Researcher: The target is bacterial tRNA (Cmo5U34)-methyltransferase.

Target sequence: MNWMQPFTDPAMVADYAEGTPRRVPGFADLHRMTMLLLAERAPEAAEILVVGAGGGLELKALTELQPRWRFVGVDPSAEMLGLARRILGPLQSRIALQQGYVDTAPAGPFDGATCLLTLHFLAKDERLRTLREIRQRLKPGAPLVVAHHSYPENSNPARWLARSVAFASGSTADIAQASASATTMTERLSILSAREDEAILREAGFSEVALFYAGFSFRGWVAIE

Starting minibinder: MDLMEDLDDLLDKFEKNNDKEILEKLLKETREKIVKYFKDEDFWYLYMFFYDLVYKIEQRIKK

In silico complex, binder last:
């Protein structure tokens, strides 16, 4: 079997495109809010850096919502970028996809950046480094939009993650079944409290940090270079 | 779980090896595990650890 086949097979591509939105509350709304936050400061013909491009669902949404924007998407996975090329199709005329982490991305400077559903995979020091690499590639005053697993200060992160896992299954009755996955997530992912997420954005040099989105464990912030 | 055991085994092998031939076998093995677990629900929450490992193996081979 060709190891790329799961990422190029039309049935598997469709499964990814349908399954990922199911797992994130308000997935399409998150992308629309992201676009609007970027548009507050980005010019009409903007160049946007997308860190953690994944399978291209964010890029597809942003590219369709903003017809004059161009994108650079970075992701370390050749597999996910292969999936992204299938999902994006002709939209790739305005999107450059690059394998790697943000440190290999073009210098820009970009009119805005996103890092969605990505930072919770990075240990705290690597997260800080990634945020600093993004900031260096932004024009003065340009926005950054991030979203990833987090939790309210002084609460149980495993409980919040279990709610997100249960949401993905489509049934509130599945909360008890979600706890094993949530335990694994708290053990393996780098999940910060909301206060810690805001602090690391400020430590990286961003200002005007504001929460704009919360869906169980998923939280999103906008911040300014 | 089998996914986590496989990931831990792959990470341990990566940490212990710099030999190109061993790394090429590890790269193949890591890719096979991605295919094996692609439809597993827990893979969606953990997938970047496998993809990051593939990337790191490739970078070490190029050295």
């Amino acid at each position: 079997m060709n190891w790329m086949q799961p990422f190029t097979d039309p049935a598997m591509v469709a499964d990814y495109a349908e399954g990922t939105p199911r797992r994130v509350p308000g997935f399409a709304d998150l992308h629309r809010m992201t676009m609007l936050l970027l548009a507050e400061r980005a010019p009409e013909a903007a160049e946007i850096l997308v860190v953690g491009a994944g399978g291209g669902l964010e890029l597809k949404a942003l590219t369709e919502l903003q017809p004059r924007w161009r994108f650079v998407g970075v992701d370390p996975s050749a597999e996910m970028l292969g999936l992204a090329r299938r999902i994006l199709g002709p939209l790739q005329s305005r999107i450059a996809l690059q394998q790697g982490y943000v440190d290999t991305a073009p210098a820009g400077p970009f009119d805005g950046a996103t890092c969605l559903l990505t930072l919770h995979f990075l240990a705290k020091d690597e997260r800080l480094r990634t945020l600093r690499e993004i900031r260096q590639r932004l024009k003065p005053g340009a926005p950054l939009v991030v979203a990833h697993h987090s939790y309210p200060e002084n609460s149980n992160p495993a409980r919040w993650l279990a709610r997100s896992v249960a949401f993905a299954s489509g049934s509130t009755a599945d909360i008890a079944q979600a706890s094993a996955s949530a335990t694994t997530m708290t053990e393996r992912l780098s999940i910060l409290s909301a206060r810690e997420d805001e602090a690391i954005l400020r430590e990286a040099g961003f200002s005007e940090v504001a929460l704009f989105y919360a869906g169980f464990s998923f939280r999103g912030w906008v911040a300014i270079e | 779980m089998d996914l986590m055991e496989d990931l831990d085994d792959l990470l341990d092998k990566f940490e212990k090896n710099n030999d190109k031939e061993i790394l090429e076998k590890l790269l193949k093995e890591t890719r096979e595990k991605i295919v094996k677990y692609f439809k597993d629900e827990d893979f969606w929450y953990l997938y970047m650890f496998f993809y990051d490992l593939v990337y790191k193996i490739e970078q070490r081979i190029k050295k």

Modeller: The structures are computed rather than measured, so every binding effect is a prediction.

Researcher: Binder I34, in helix 2, rests against target F7. What does I34K do to complex formation?

Modeller: It is predicted to be strongly disfavoured, so the starting design remains the parent sequence. The mutant has no reliable pose to read contacts from, but a charge probably suits this hydrophobic spot poorly.

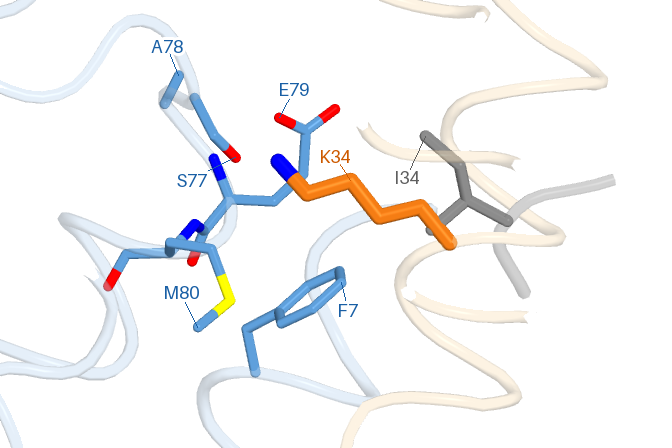
I34K is laid onto the earlier pose near target F7, S77, E79 and M80, with the old side chain gray, the new one orange and target residues blue. Each close-up shows one of several predicted models, with close polar atoms joined by dashes; the text follows the consensus of the predictions, so the two can differ.

Researcher: Binder L46, in helix 3, lies against target R188. Should L46D be avoided?

Modeller: Yes, predicted binding drops sharply. Aspartate only grazes R188 despite the opposite charge. Binder D42 also loses its hydrogen bond to target S181, and binder Y47 leaves target F121. The position seems to need nonpolar bulk.

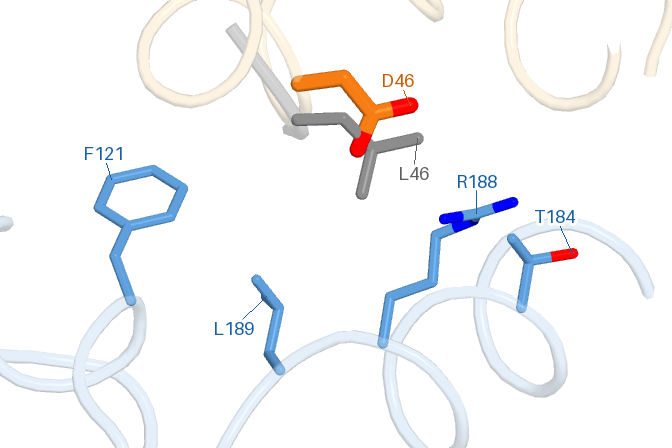
L46D is shown with target F121, T184, R188 and L189.

Researcher: Next along the binder, Y47 contacts target F121. Does Y47V reduce affinity?

Modeller: Yes, predicted affinity falls. Valine makes no lasting target contact, probably because it is too short to replace the meeting of two aromatic rings.

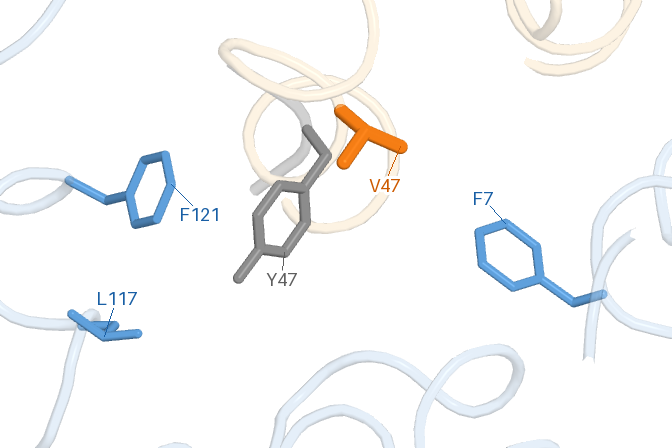
Y47V is shown with target F7, L117 and F121.

Researcher: Binder E58, late in helix 3, just brushes target Q99. Is binding worse or better with E58D?

Modeller: Neither; the prediction is about the same, and E58 stays. The shorter aspartate has no stable target contact, which suggests the brush with Q99 matters little.

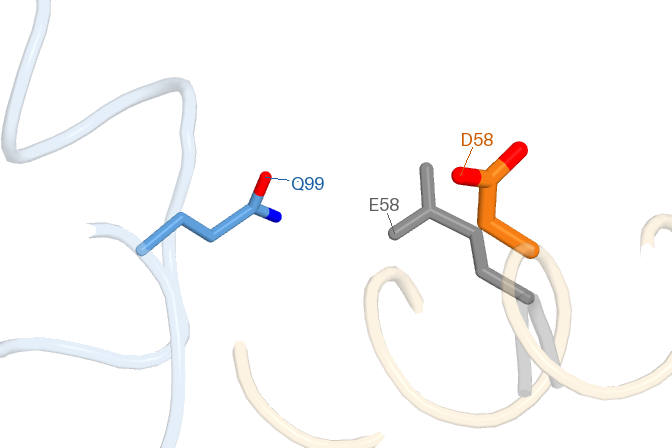
E58D is shown with target Q99.

Researcher: Binder E41, early in helix 3, forms salt bridges with target R22 and R23. Any binding benefit from E41Q?

Modeller: None. It's a predicted liability. Glutamine makes only a backbone hydrogen bond to R23, and binder D42, Y45 and L46 lose contacts with target S181, V165 and R188, respectively. As the size hardly changes, the negative charge is probably what anchors this end of the helix.

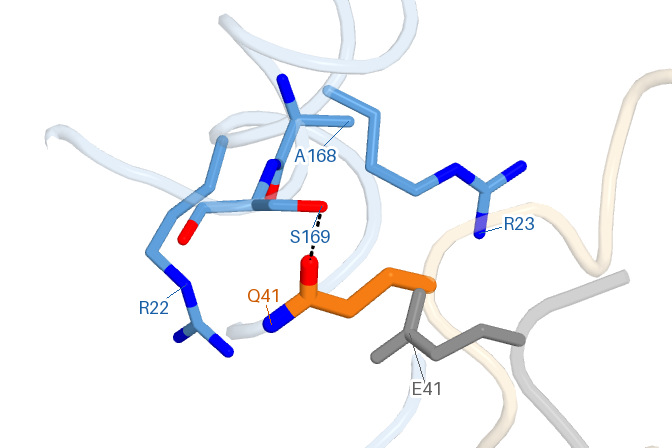
E41Q is shown with target R22, R23, A168 and S169.

Researcher: Binder Y51, in helix 3, sits among target F7, S77, E79 and M80. Is binding up, down or flat after Y51F?

Modeller: Up, by prediction, and this mutant becomes the parent sequence. Phenylalanine keeps the same partners, while binder W44 gains target Y16 and M80, and binder Y45 gains target S181. Removing a hydroxyl that may be costly to bury could let the helix settle better.

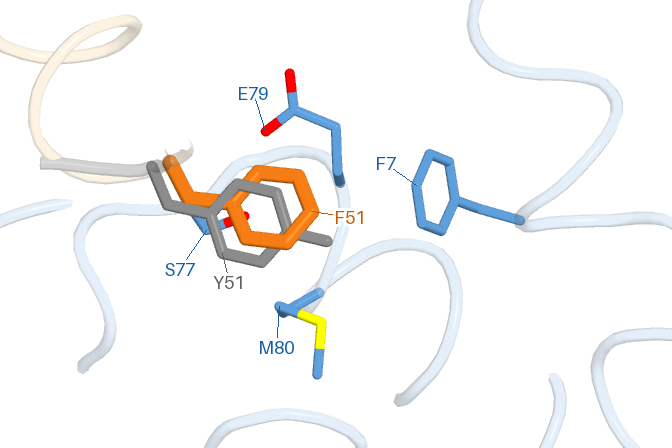
Y51F is shown with target F7, S77, E79 and M80.

Researcher: Binder M4, in helix 1, leans on target T184 and R188. What is the outcome of M4Y for complex formation?

Modeller: It is predicted to be essentially unaffected, so methionine stays. Tyrosine meets the same residues, and its ring apparently adds nothing useful.

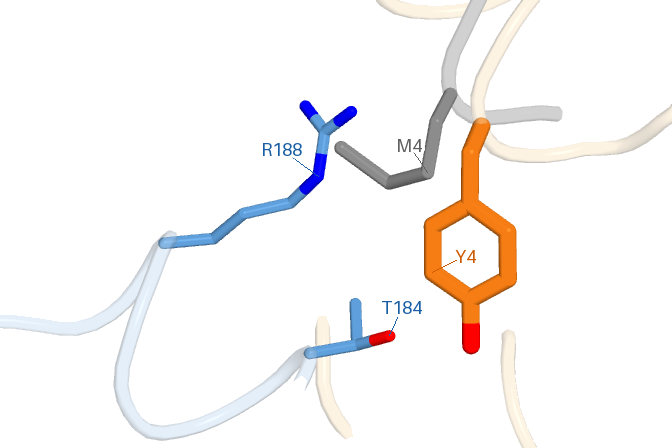
M4Y is shown with target T184 and R188.

Researcher: Binder W44, in helix 3, now touches target Y16, R23 and M80. Should W44L be avoided?

Modeller: Yes, modelled binding drops steeply. Leucine retains only R23, and binder Y45 loses target S181. It probably takes tryptophan's broad ring system to span this patch.

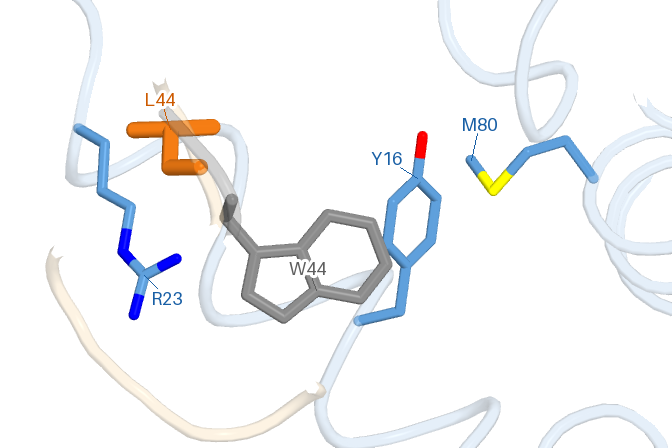
W44L is shown with target Y16, R23 and M80.

Researcher: Binder R31, in helix 2, lies against target W3. Does R31K reduce affinity?

Modeller: No, predicted affinity stays about level, and the mutation is left out. Lysine gives up W3 and skims target E79, binder E58 comes near that same negative charge, and binder I34 loses target F7. These changes look unfavourable, so the contacts don't explain the tolerance.

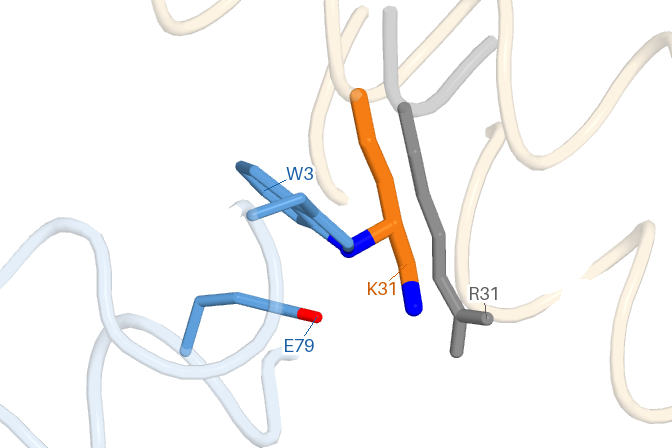
R31K is shown with target W3 and E79.

Researcher: Is binding worse or better with R31I, which replaces that same arginine beside target W3?

Modeller: Neither, as modelled, so R31 stays. Isoleucine contacts the target's W3 and M4. Binder M1, K28 and F38 gain target T184, W3 and D15, respectively, while binder I34, W44 and Y45 lose target F7, M80 and S181. Gains and losses may cancel, and a positive charge seems optional here.

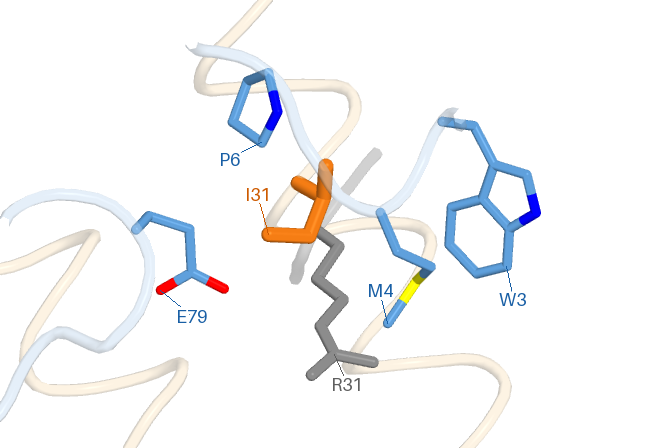
R31I is shown with target W3, M4, P6 and E79.

Researcher: In the parent sequence, I34 still meets target F7. Any binding benefit from I34L?

Modeller: None; binding is predicted to weaken. Leucine hardly reaches F7. Binder F38 picks up that contact, but binder W44 loses target Y16 and M80, and binder Y45 loses target S181. With both lysine and leucine disfavoured, isoleucine's shape may matter alongside its hydrophobicity.

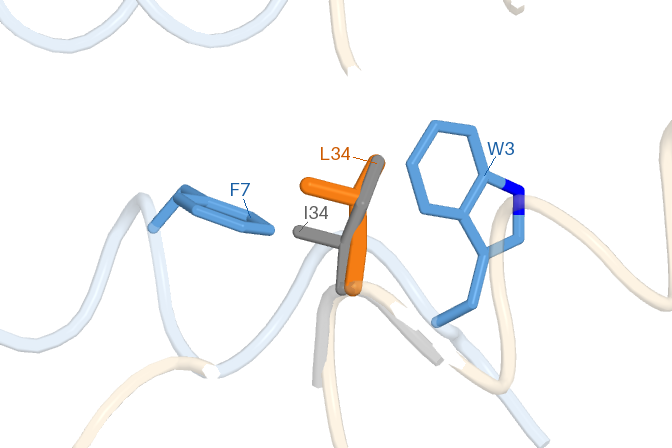
I34L is shown with target W3 and F7.

Researcher: Back to binder M4, against target T184 and R188. Up, down or flat after M4I?

Modeller: Predicted binding goes up, and M4I joins Y51F in the parent sequence. Isoleucine rests on T184, and binder I34 gains target W3. A compact branched side chain may fit better than flexible methionine or bulky tyrosine, though the local contacts don't explain the gain.

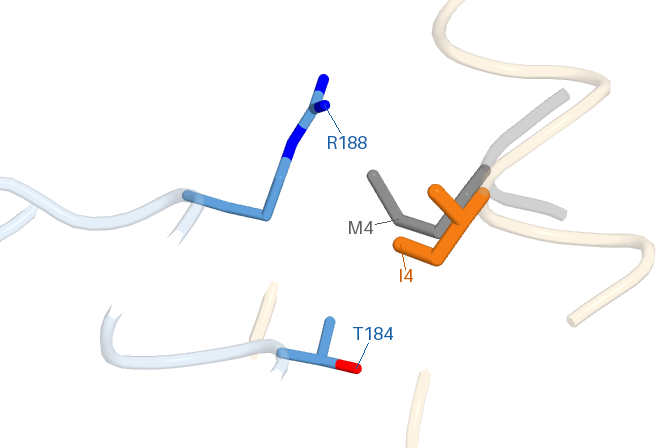
M4I is shown with target T184 and R188.

Researcher: Binder M48, in helix 3, contacts target T118 and F121. How does M48K affect complex formation?

Modeller: It is predicted to be favoured, and M48K enters the parent sequence. Lysine keeps F121 and forms a salt bridge with target D75. Nearby, binder D42 and L46 gain target M185, while binder W44, Y45 and L46 lose target M80, S181 and R188, respectively. Lysine likely suits the site because its hydrocarbon stem covers the ring while its charged tip reaches the acid.

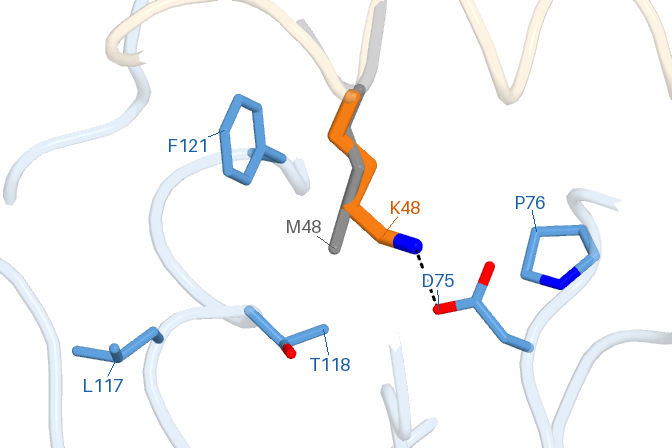
M48K is shown with target D75, T118 and F121.

Researcher: With binder K48 touching target D75 and F121, should K48T be avoided?

Modeller: Yes, predicted binding drops. Threonine still meets F121 but forms no salt bridge. Like the methionine comparison, this points to the value of a positive charge that reaches D75.

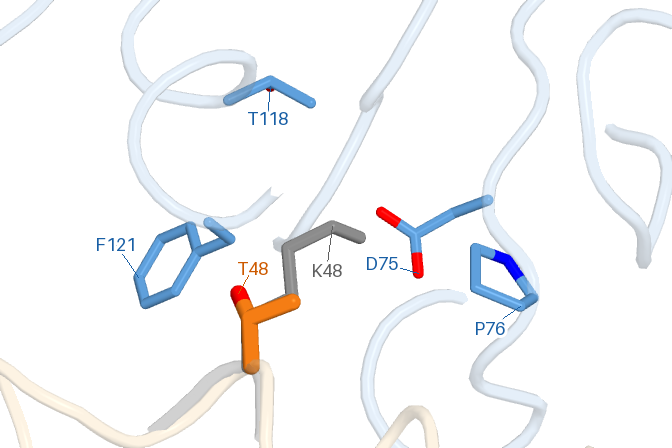
K48T is shown with target D75, P76, T118 and F121.

Researcher: Binder D42, in helix 3, hydrogen-bonds to target S181 and touches target M185. Does D42L reduce affinity?

Modeller: No, computed affinity is much the same, and D42 stays. Leucine only grazes S181, and binder L46 loses M185. The hydrogen bond seems dispensable, perhaps because water competes for it.

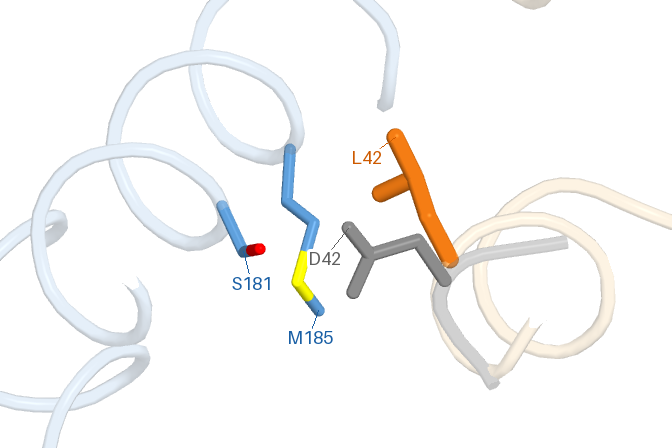
D42L is shown with target S181 and M185.

Researcher: Binder Y37, in helix 2, has no persistent target contact. Is binding worse or better with Y37H?

Modeller: Neither; it is predicted to be about unchanged, so tyrosine stays. Histidine also remains clear of the target. Binder D42 and L46 lose target M185, and L46 regains target R188. The position is probably tolerant because it lies outside the interface.

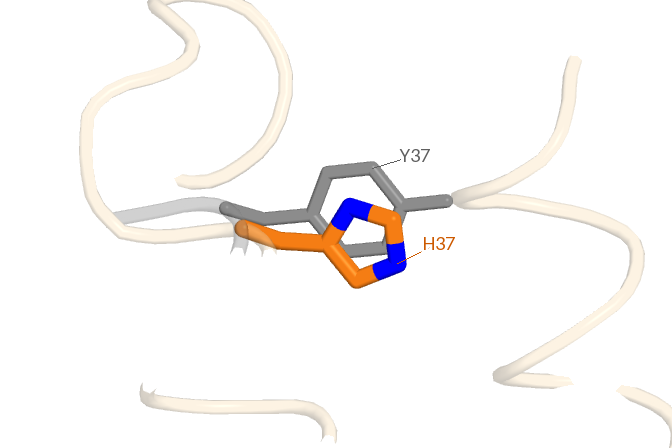
Y37H is shown with no target residue close enough to draw.

Researcher: Binder K56, in helix 3, makes glancing contact with target Y101. Any binding benefit from K56I?

Modeller: None. It's a large predicted liability. The binder shifts, with isoleucine against target L57, and binder I4, I34 and D42 lose target R188, W3 and M185, respectively. The new hydrophobic contact may draw the binder into a poorer placement.

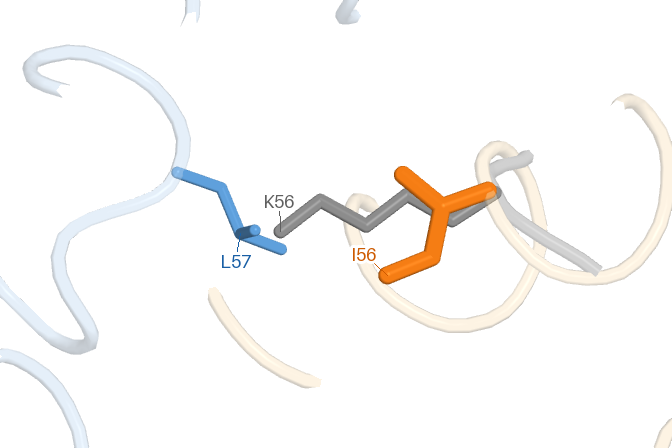
K56I is shown near target L57, with the old binder laid onto the new pose.

Researcher: Binder F51 nestles among target F7, S77, E79 and M80. Up, down or flat after F51S?

Modeller: Down, in the prediction. Serine only skims S77 and E79. Binder I4 loses target R188, and binder D42 and L46 lose target M185, although binder W44 regains M80 and L46 regains R188. Taken with tyrosine, this suggests the site prefers a large, wholly nonpolar side chain.

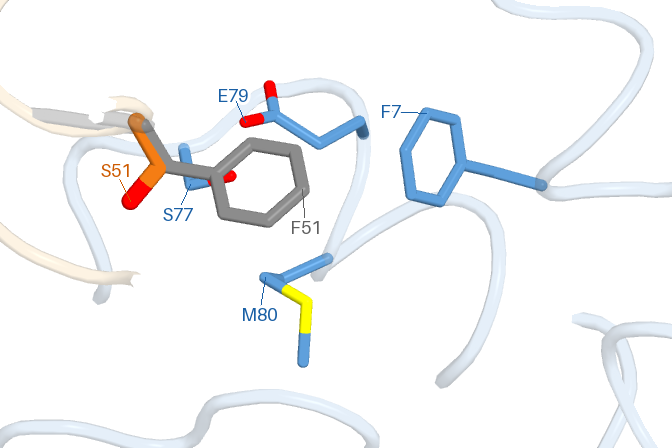
F51S is shown with target F7, S77, E79 and M80.

Researcher: Which design ranks highest overall?

Modeller: The one carrying M4I, M48K and Y51F. It is predicted to bind far better than the start, with a confidently modelled interface.

Its sequence: MDLIEDLDDLLDKFEKNNDKEILEKLLKETREKIVKYFKDEDFWYLYKFFFDLVYKIEQRIKK

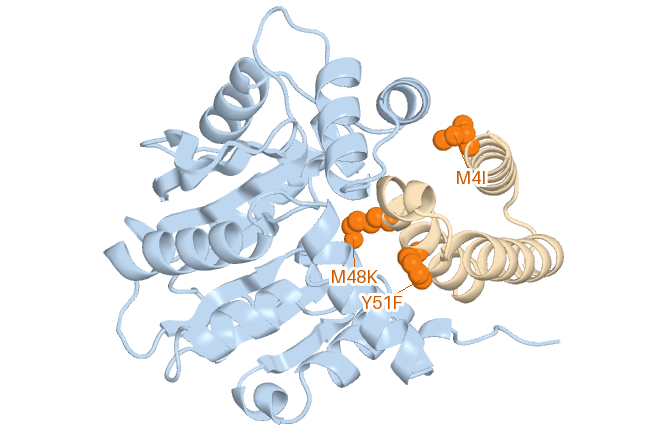
The final complex is shown with the target pale blue, the binder pale orange and the side chains changed by M4I, M48K and Y51F as orange spheres.

Researcher: What does this target want from a binder?

Modeller: The predictions favour a helix 3 rich in large hydrophobic side chains: W44 against target F7, Y16 and R23; L46 against target M185 and L189; Y47 against target M80 and F121; and F51, without a hydroxyl, against target F7 and M80. They also favour two charge pairings, binder E41 with target R22 and R23, and binder K48 with target D75. On the other helices, isoleucine is the preferred residue among those tried at binder position 4, by target T184 and R188, and at 34, by target W3.

Binder D8, F38, K39, Y45, F49, D52 and Y55 also make contact, but no mutant tests them. Binder positions 31, 37, 42 and 58 tolerate the mutations tried. The predictions argue against shrinking the aromatics at 44, 47 and 51, removing the charge at 41 or 48, putting lysine at 34 or aspartate at 46, and replacing K56 with hydrophobic isoleucine at the edge of the interface.